# Side-chain substitutions in a minibinder against an ArsR family regulator

Target, an ArsR family transcriptional regulator from Bacteroidota (possibly a single domain): MTSLMERISEEELNKASNILKVIAHPVRMCIVDLLRDNNRLSVVELQGLLNLEQPIASQHLTLMQDKGILRSERVGKNRFYSLAKTDLTRVVDCIEHCLGGSK

Starting minibinder, 75 residues: SLFDILMELLTEFVDDLVEGILNGATEEELEEILQEYIEKARKEAEEYGSEEQFERFVFIARFQFFGMMEFVENQ

Computed backbone of the complex, before any changes:
């Protein structure tokens, strides 16, 4: 087996670790899955798909945005969320087997 | 609560994965860490009588494990 230390810097490893810690929550994993299947979703769409009250959904979305996992933009009266185009995409793409099992 | 206990275990698990990788642990040794945390979660879930939360923990822990391994493999 190739040495794992030779393939990744400590900084990159810590970044992946932080992403995994935030995503390791049933609701937040569902948010990631929904946004992988849909380019972007409004807060209202996410609330309906997750069957959550707005304050609960907003808390998860805000946390994930603050941690760099999601980005948002305002379009008219609505705020839309999408997956941030950073190292997160690489982590999320690498963990597809777990999400694929729910379908 | 059991949920809070299991979420804390997931955080500790990721921290131990990182430590293992930085110390040159093999994939087999890292998988041993995963199994250790699954057993810890099993014991906690048995005390609370919740197989559902245990199964959810296993799903998330495996998600974290394979996600980290794939991420490292593709550097």
């Amino acid at each position: 087996m190739t040495s794992l230390m030779e393939r990744i810097s400590e900084e990159e490893l810590n970044k992946a670790s932080n992403i995994l810690k935030v995503i390791a929550h049933p609701v937040r994993m569902c948010i990631v899955d929904l946004l992988r299947d849909n380019n972007r979703l409004s807060v209202v769409e996410l609330q309906g798909l997750l069957n959550l009250e707005q304050p609960i959904a907003s808390q998860h979305l805000t946390l994930m945005q603050d941690k760099g996992i999601l980005r948002s933009e305002r379009v008219g009266k609505n705020r839309f969320y999408s997956l941030a185009k950073t190292d997160l995409t690489r982590v999320v793409d690498c963990i597809e087997h777990c999400l694929g099992g729910s379908k | 609560s059991l949920f809070d206990i299991l979420m804390e275990l997931l955080t500790e698990f990721v921290d131990d994965l990182v430590e293992g990788i930085l110390n040159g642990a093999t994939e087999e040794e890292l998988e041993e860490i995963l199994q250790e945390y699954i057993e810890k979660a099993r014991k906690e879930a048995e005390e609370y009588g919740s197989e559902e939360q245990f199964e959810r923990f296993v799903f998330i822990a495996r998600f974290q494990f394979f996600g980290m391994m794939e991420f490292v493999e593709n550097q």

The site was largely helical, spanning target residues L4 to M29 and D87 to L99, and the binder met it with helices 1 and 3. All structures and binding effects reported here were computed, and none was measured. Substitutions always refer to the binder.

## 1. D15A, V18Y, N74R

D15 formed a salt bridge with target K21, V18 contacted target L13, and N74 grazed target R7 and R90. The variant was predicted to bind far more loosely than the start. It had no reliable pose, so lost charge pairing and crowding near L13 were only possible explanations.

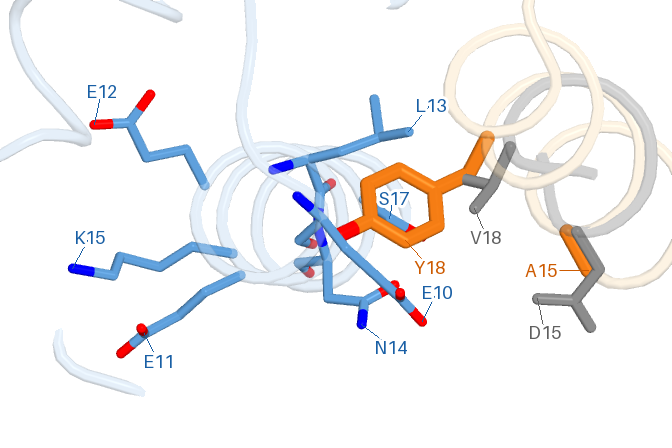
V18Y and D15A overlaid on the earlier pose near target L13, N14 and S17, with old side chains gray, new ones orange and target residues blue. Throughout, dashed lines are the polar contacts of just the one model drawn; the discussion ignores those that don't recur across predictions.

## 2. F3Y, F59L, R62I

F3 rested on target H25 and P26, F59 met target M29, and R62 brushed target C98. Together, the substitutions severely undermined the modelled interaction. No dependable placement emerged, leaving the cause unresolved.

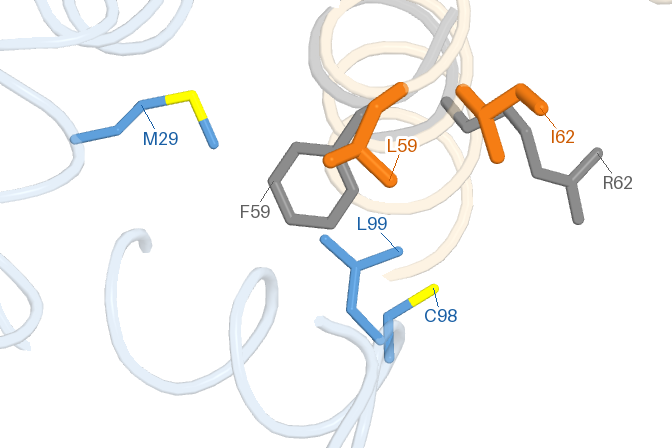
F59L and R62I beside target M29, C98 and L99.

## 3. L10F, Q75E

L10 lightly touched target A24, and Q75 lay against target I8. Predicted binding was much weaker than for the start. The pose was too uncertain to separate the effects of added bulk and added charge.

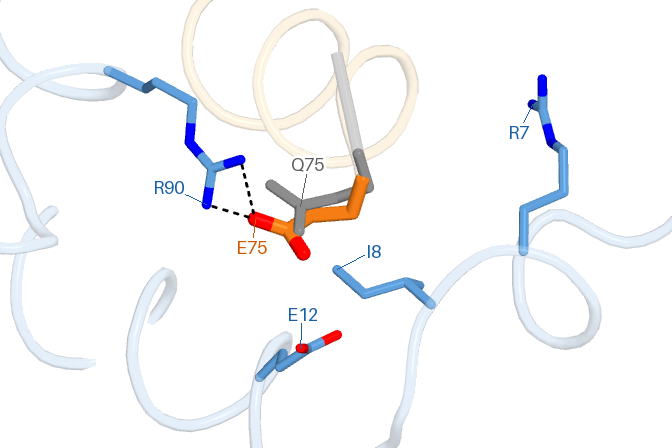
Q75E near target R7, I8, E12 and R90.

## 4. M7Q, E70D

M7 contacted target H25, and E70 contacted target C94. The pair raised predicted affinity and became the running best. Q7 hydrogen-bonded to the backbone of target A24, while D70 stayed on C94. The amide, which can bond where methionine cannot, plausibly helped, although it was not tested alone.

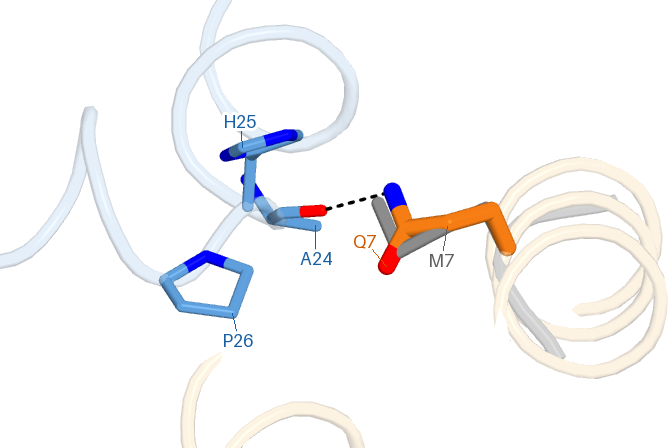
M7Q beside target A24, H25 and P26.

## 5. V18T, F71W

V18 touched target L13, while F71 sat among target I8, A16 and V91. Predicted affinity stayed about level, and neither substitution was kept. T18 added a hydrogen bond to target S17, and W71 also reached target E12 and L13. Position 71 apparently had room for a larger ring, but the extra contacts brought no net gain.

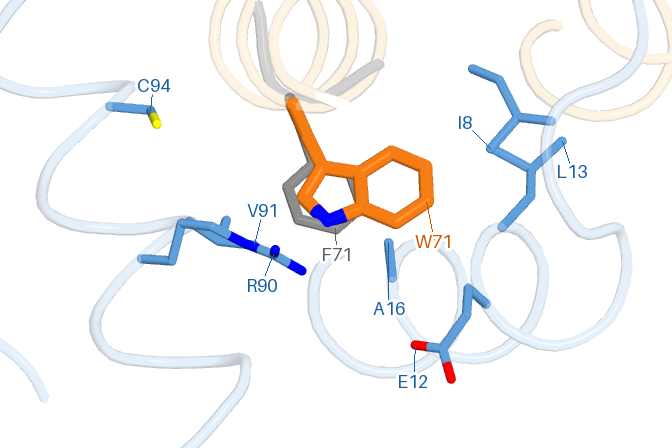
F71W among target I8, E12, L13, A16 and V91.

## 6. D15E, I60Y, M68W

D15 paired with target K21, I60 touched target A24 and M29, and M68 lay across target L13, A16, S17 and L20. The variant was likely a far looser binder than the running best. It could not be placed reliably, perhaps because bulky rings did not fit against the target's helices.

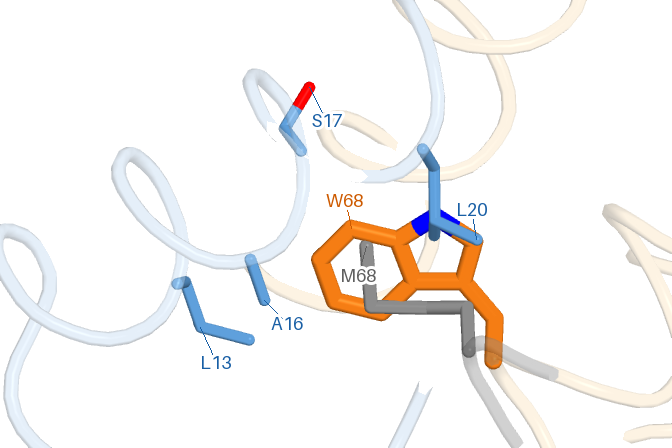
M68W near target L13, A16, S17 and L20.

## 7. G24M, Q64W, F71M

G24 grazed target M1, Q64 touched target A24 and hydrogen-bonded to the target L20 backbone, and F71 met target I8, A16 and V91. These substitutions were predicted to undermine the interaction badly. No credible pose remained; crowding at 64 or losing the ring at 71 may have contributed.

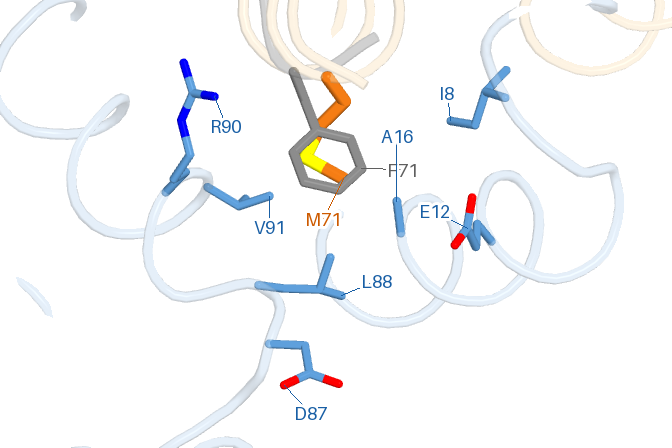
F71M near target I8, A16, L88 and V91.

## 8. R56Q, F63W, F71Y

R56 touched target P26, F63 lay among target L20, I23, M29, I95 and L99, and F71 met target I8, A16 and V91. Predicted binding improved, and all three were carried forward.

Q56 retained P26, W63 exchanged L99 for target C94, and Y71 added target L88. Binder D70 left C94 for a salt bridge with target R90. Larger aromatics may have filled these nonpolar patches better, but no substitution could be credited individually.

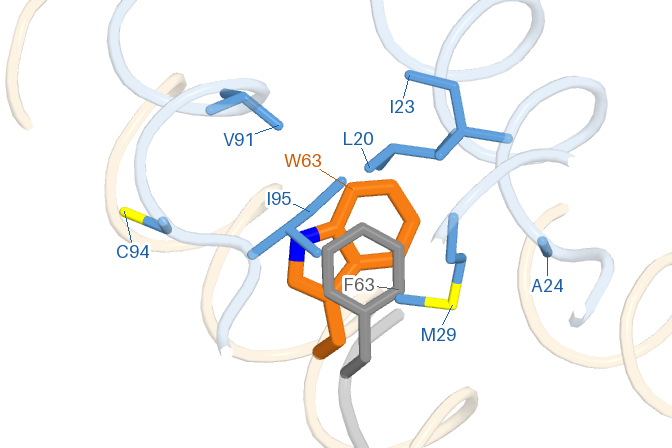
F63W among target L20, I23, M29, C94 and I95.

## 9. E19K, F66P, Y71F

E19 and F66 had no stable target contacts, whereas Y71 touched target I8, A16, L88 and V91. The combination sharply lowered predicted affinity. The pose shifted, F71 kept only A16, and binder W63 lost target L20 and I23. Since phenylalanine had served at 71 earlier, proline distorting helix 3 was the likelier cause.

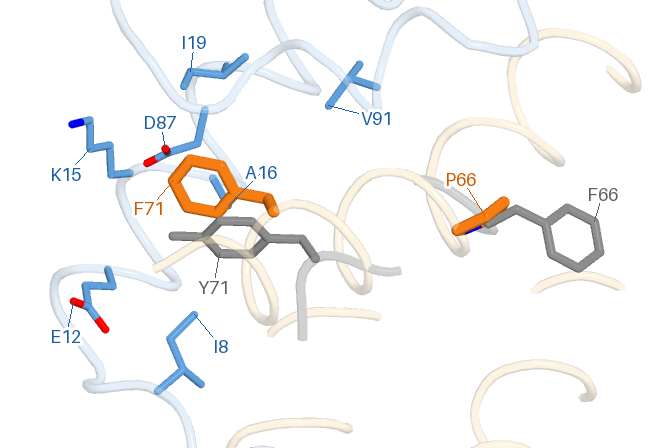
Y71F and F66P with target I8, A16 and V91.

## 10. F3Y, L10I, F59L

F3 met target H25 and P26, L10 grazed target A24, and F59 contacted target M29, E96 and L99. Predicted affinity fell below the running best. I10 settled against A24, but Y3 lost P26, L59 made no lasting contact, and the binder's D70 salt bridge disappeared. Leucine may have been too short to replace the ring at 59.

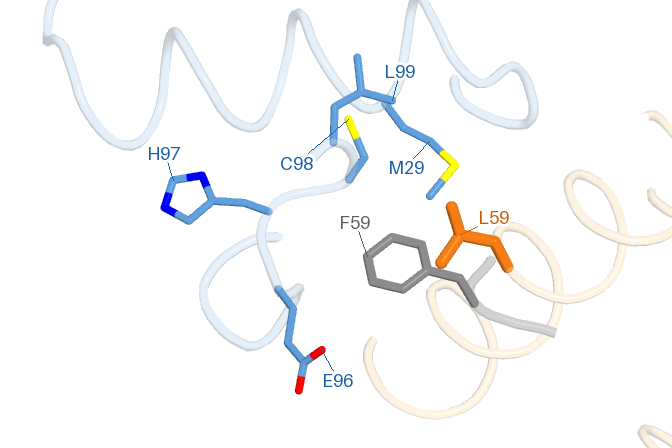
F59L near target M29, E96 and L99.

## 11. V14Q, G67A, E73K

V14 touched target S17 and K21, G67 brushed target V91, and E73 had no persistent contact. The variant was predicted to bind more tightly and became the running best.

Q14 and A67 both reached target L20, and K73 made a backbone hydrogen bond with target R7, while binder Q64 and N74 lost hydrogen bonds. Alanine may have filled a small gap and steadied the helix, which glycine tends to destabilize.

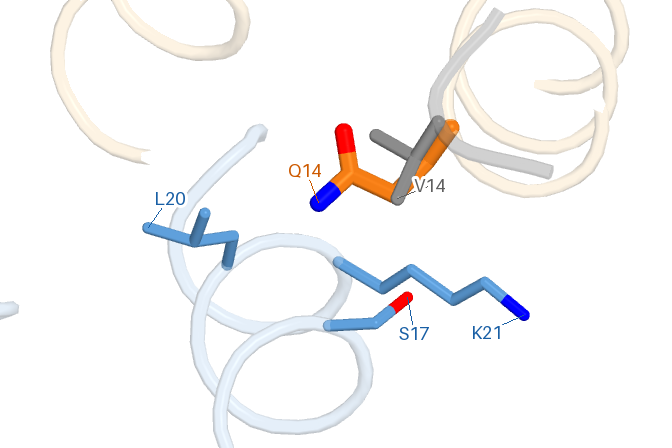
V14Q beside target S17, L20 and K21.

## 12. I60L, Q64T, Q75M

I60 covered target A24, P26 and M29, Q64 touched A24, and Q75 met target I8. The substitutions undermined the modelled interaction. L60 added target H25 and M75 added target E12, but T64 only skimmed the surface and binder Q7 lost its bond to A24. A poorer fit around A24 probably outweighed the additions.

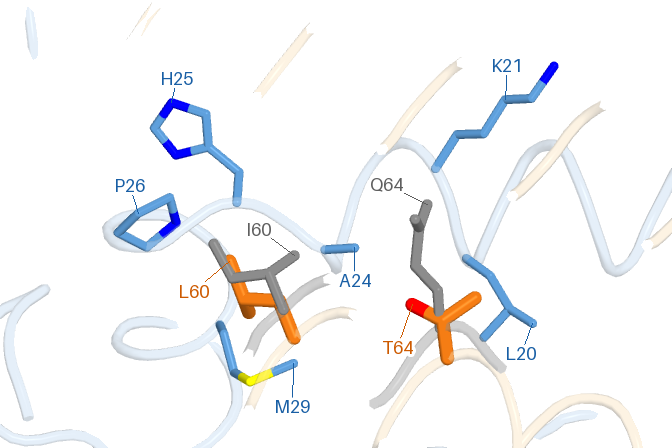
I60L and Q64T around target L20, A24, P26 and M29.

## 13. M68Q, V72R

M68 spanned target L13, A16, S17 and L20, and V72 contacted target L4 and I8. Computed binding weakened greatly relative to the running best. No trustworthy pose was found, consistent with the cost of burying polar or charged groups against mostly nonpolar residues.

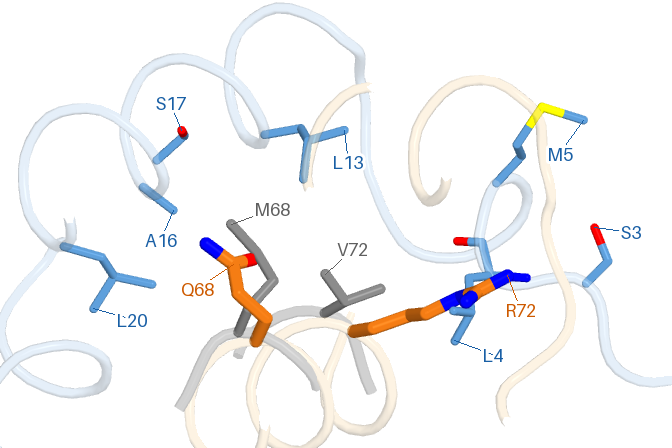
M68Q and V72R overlaid on the earlier pose near target L4, L13, A16 and L20.

## 14. I60V, Q64E, D70Y

I60 touched target A24, P26 and M29, Q64 met A24, and D70 paired with target R90. The changes lowered predicted affinity by a wide margin. V60 kept its partners, E64 lay against target L20 and A24, and Y70 traded the salt bridge for target V91, C94, H97 and C98. An acid on a nonpolar patch and the lost charge pair could both have been costly.

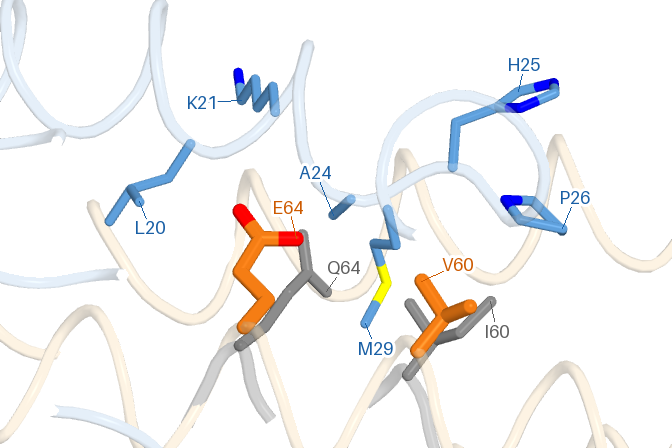
I60V and Q64E near target L20, A24, P26 and M29.

## 15. Q14V, R62K

Q14 contacted target S17, L20 and K21, while R62 had no regular partner. Predicted affinity stayed roughly level, and the running best was retained. V14 lost L20, K62 remained unengaged, and binder Q64 regained its bond to the L20 backbone. This suggested that glutamine at 14 was not the main source of the gain in variant 11.

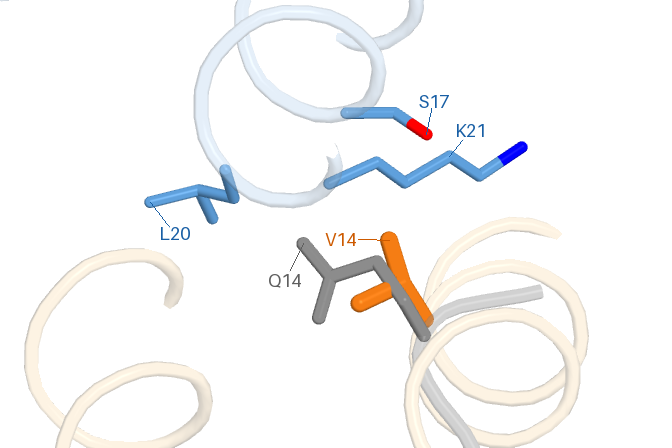
Q14V beside target S17, L20 and K21.

## 16. Q7M, Q56F

Q7 hydrogen-bonded to the target A24 backbone, and Q56 touched target P26. The variant was likely a looser binder than the running best. M7 returned to target H25 without the bond, while F56 stayed on P26. This mirrored variant 4 and supported a role for the Q7 amide, although F56 may have shared responsibility.

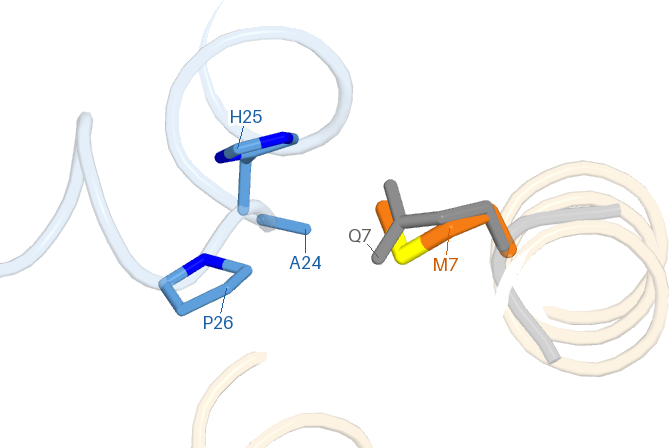
Q7M near target A24, H25 and P26.

## 17. V18T, G24F

V18 met target L13, and G24 had no consistent contact. The modelled interaction was essentially undisturbed in strength, and neither change was adopted. T18 again bonded to target S17, and F24 reached target M5. Losses elsewhere, including the salt bridge from binder D70, may have offset these gains.

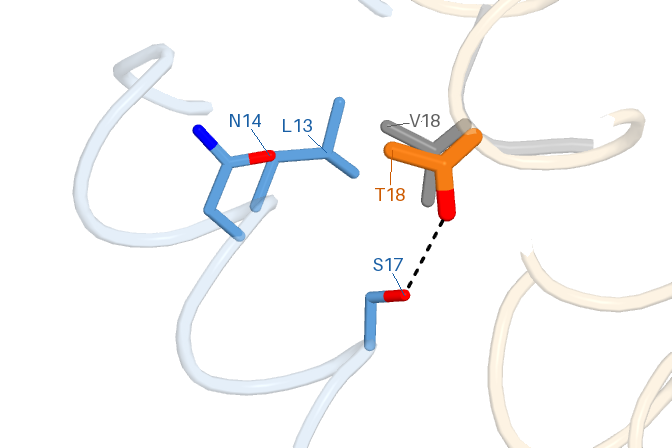
V18T beside target L13, N14 and S17.

## 18. I60H, Y71N

I60 lay on target A24, P26 and M29, and Y71 on target I8, A16, L88 and V91. Predicted binding was far weaker than for the running best. The placement was unreliable, plausibly because both hydrophobic patches received more polar partners.

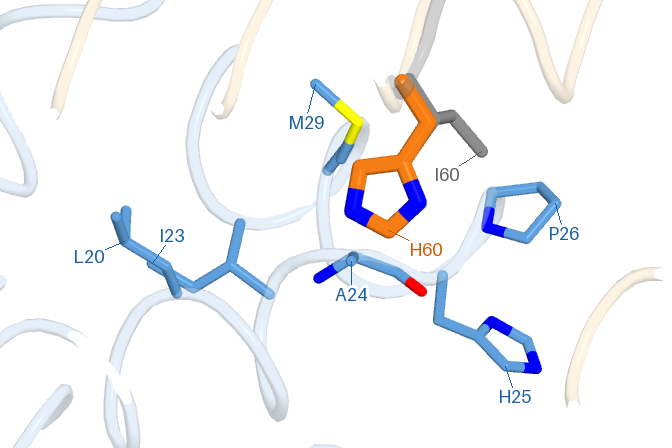
I60H overlaid on the earlier pose near target A24, P26 and M29.

## 19. F3W, L30V, A67R

F3 touched target H25 and P26, L30 grazed target L4, and A67 met target L20. The set lowered predicted affinity. W3 lost H25, R67 extended to target C94, and V30 and the neighboring binder residues 25 to 27 engaged the target's N-terminus. These contacts did not clearly explain the decline, though arginine may have been ill-suited beside L20.

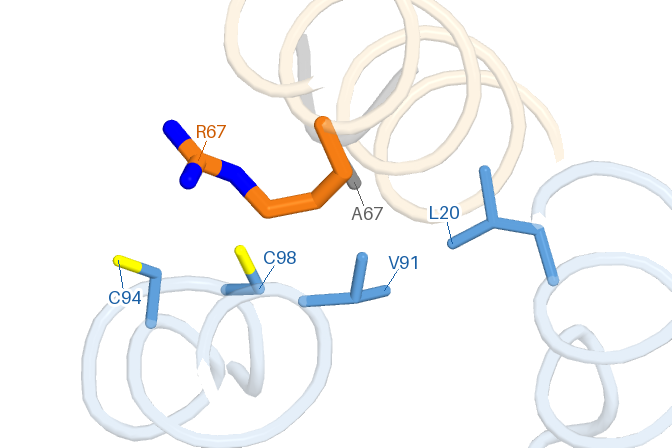
A67R among target L20, V91, C94 and C98.

## Final design

Variant 11 was the best overall and was predicted to bind far better than the start, with a confidently modelled interface. It carried M7Q, V14Q, R56Q, F63W, G67A, E70D, F71Y and E73K.

Final sequence: SLFDILQELLTEFQDDLVEGILNGATEEELEEILQEYIEKARKEAEEYGSEEQFEQFVFIARWQFFAMMDYVKNQ

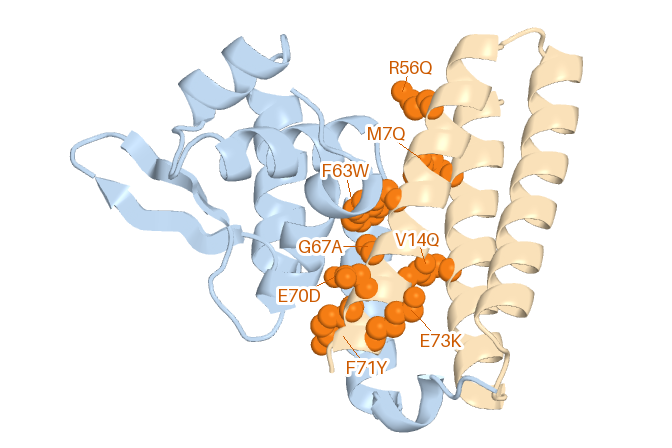
The final complex, with the target pale blue, the binder pale orange and side chains that differ from the start as orange spheres.

## What the predictions favor

The predictions favored an intact, largely hydrophobic face on binder helix 3. It placed aromatics at 59 (on target M29 and L99), 63 (on L20, I23, M29 and I95) and 71 (on I8, A16, L88 and V91). Aliphatic side chains completed it: I60 on target A24, P26 and M29, a small A67 and a flexible M68 on target L20, and V72 on target L4 and I8.

Around this core, the best design used binder F3 on target H25 and P26, neutral glutamines at 7 and 64 beside target A24, and aspartates at 15 and 70 paired with target K21 and R90. Position 14 accepted valine or glutamine, and 18 accepted valine or threonine.

Because substitutions were always grouped, the warnings are inferences. The predictions disfavored polar replacements at 60, 68, 71 and 72, bulky rings at 60, 64 and 68, leucine at 59, and proline within helix 3. Extra peripheral contacts alone did not reliably improve predicted binding.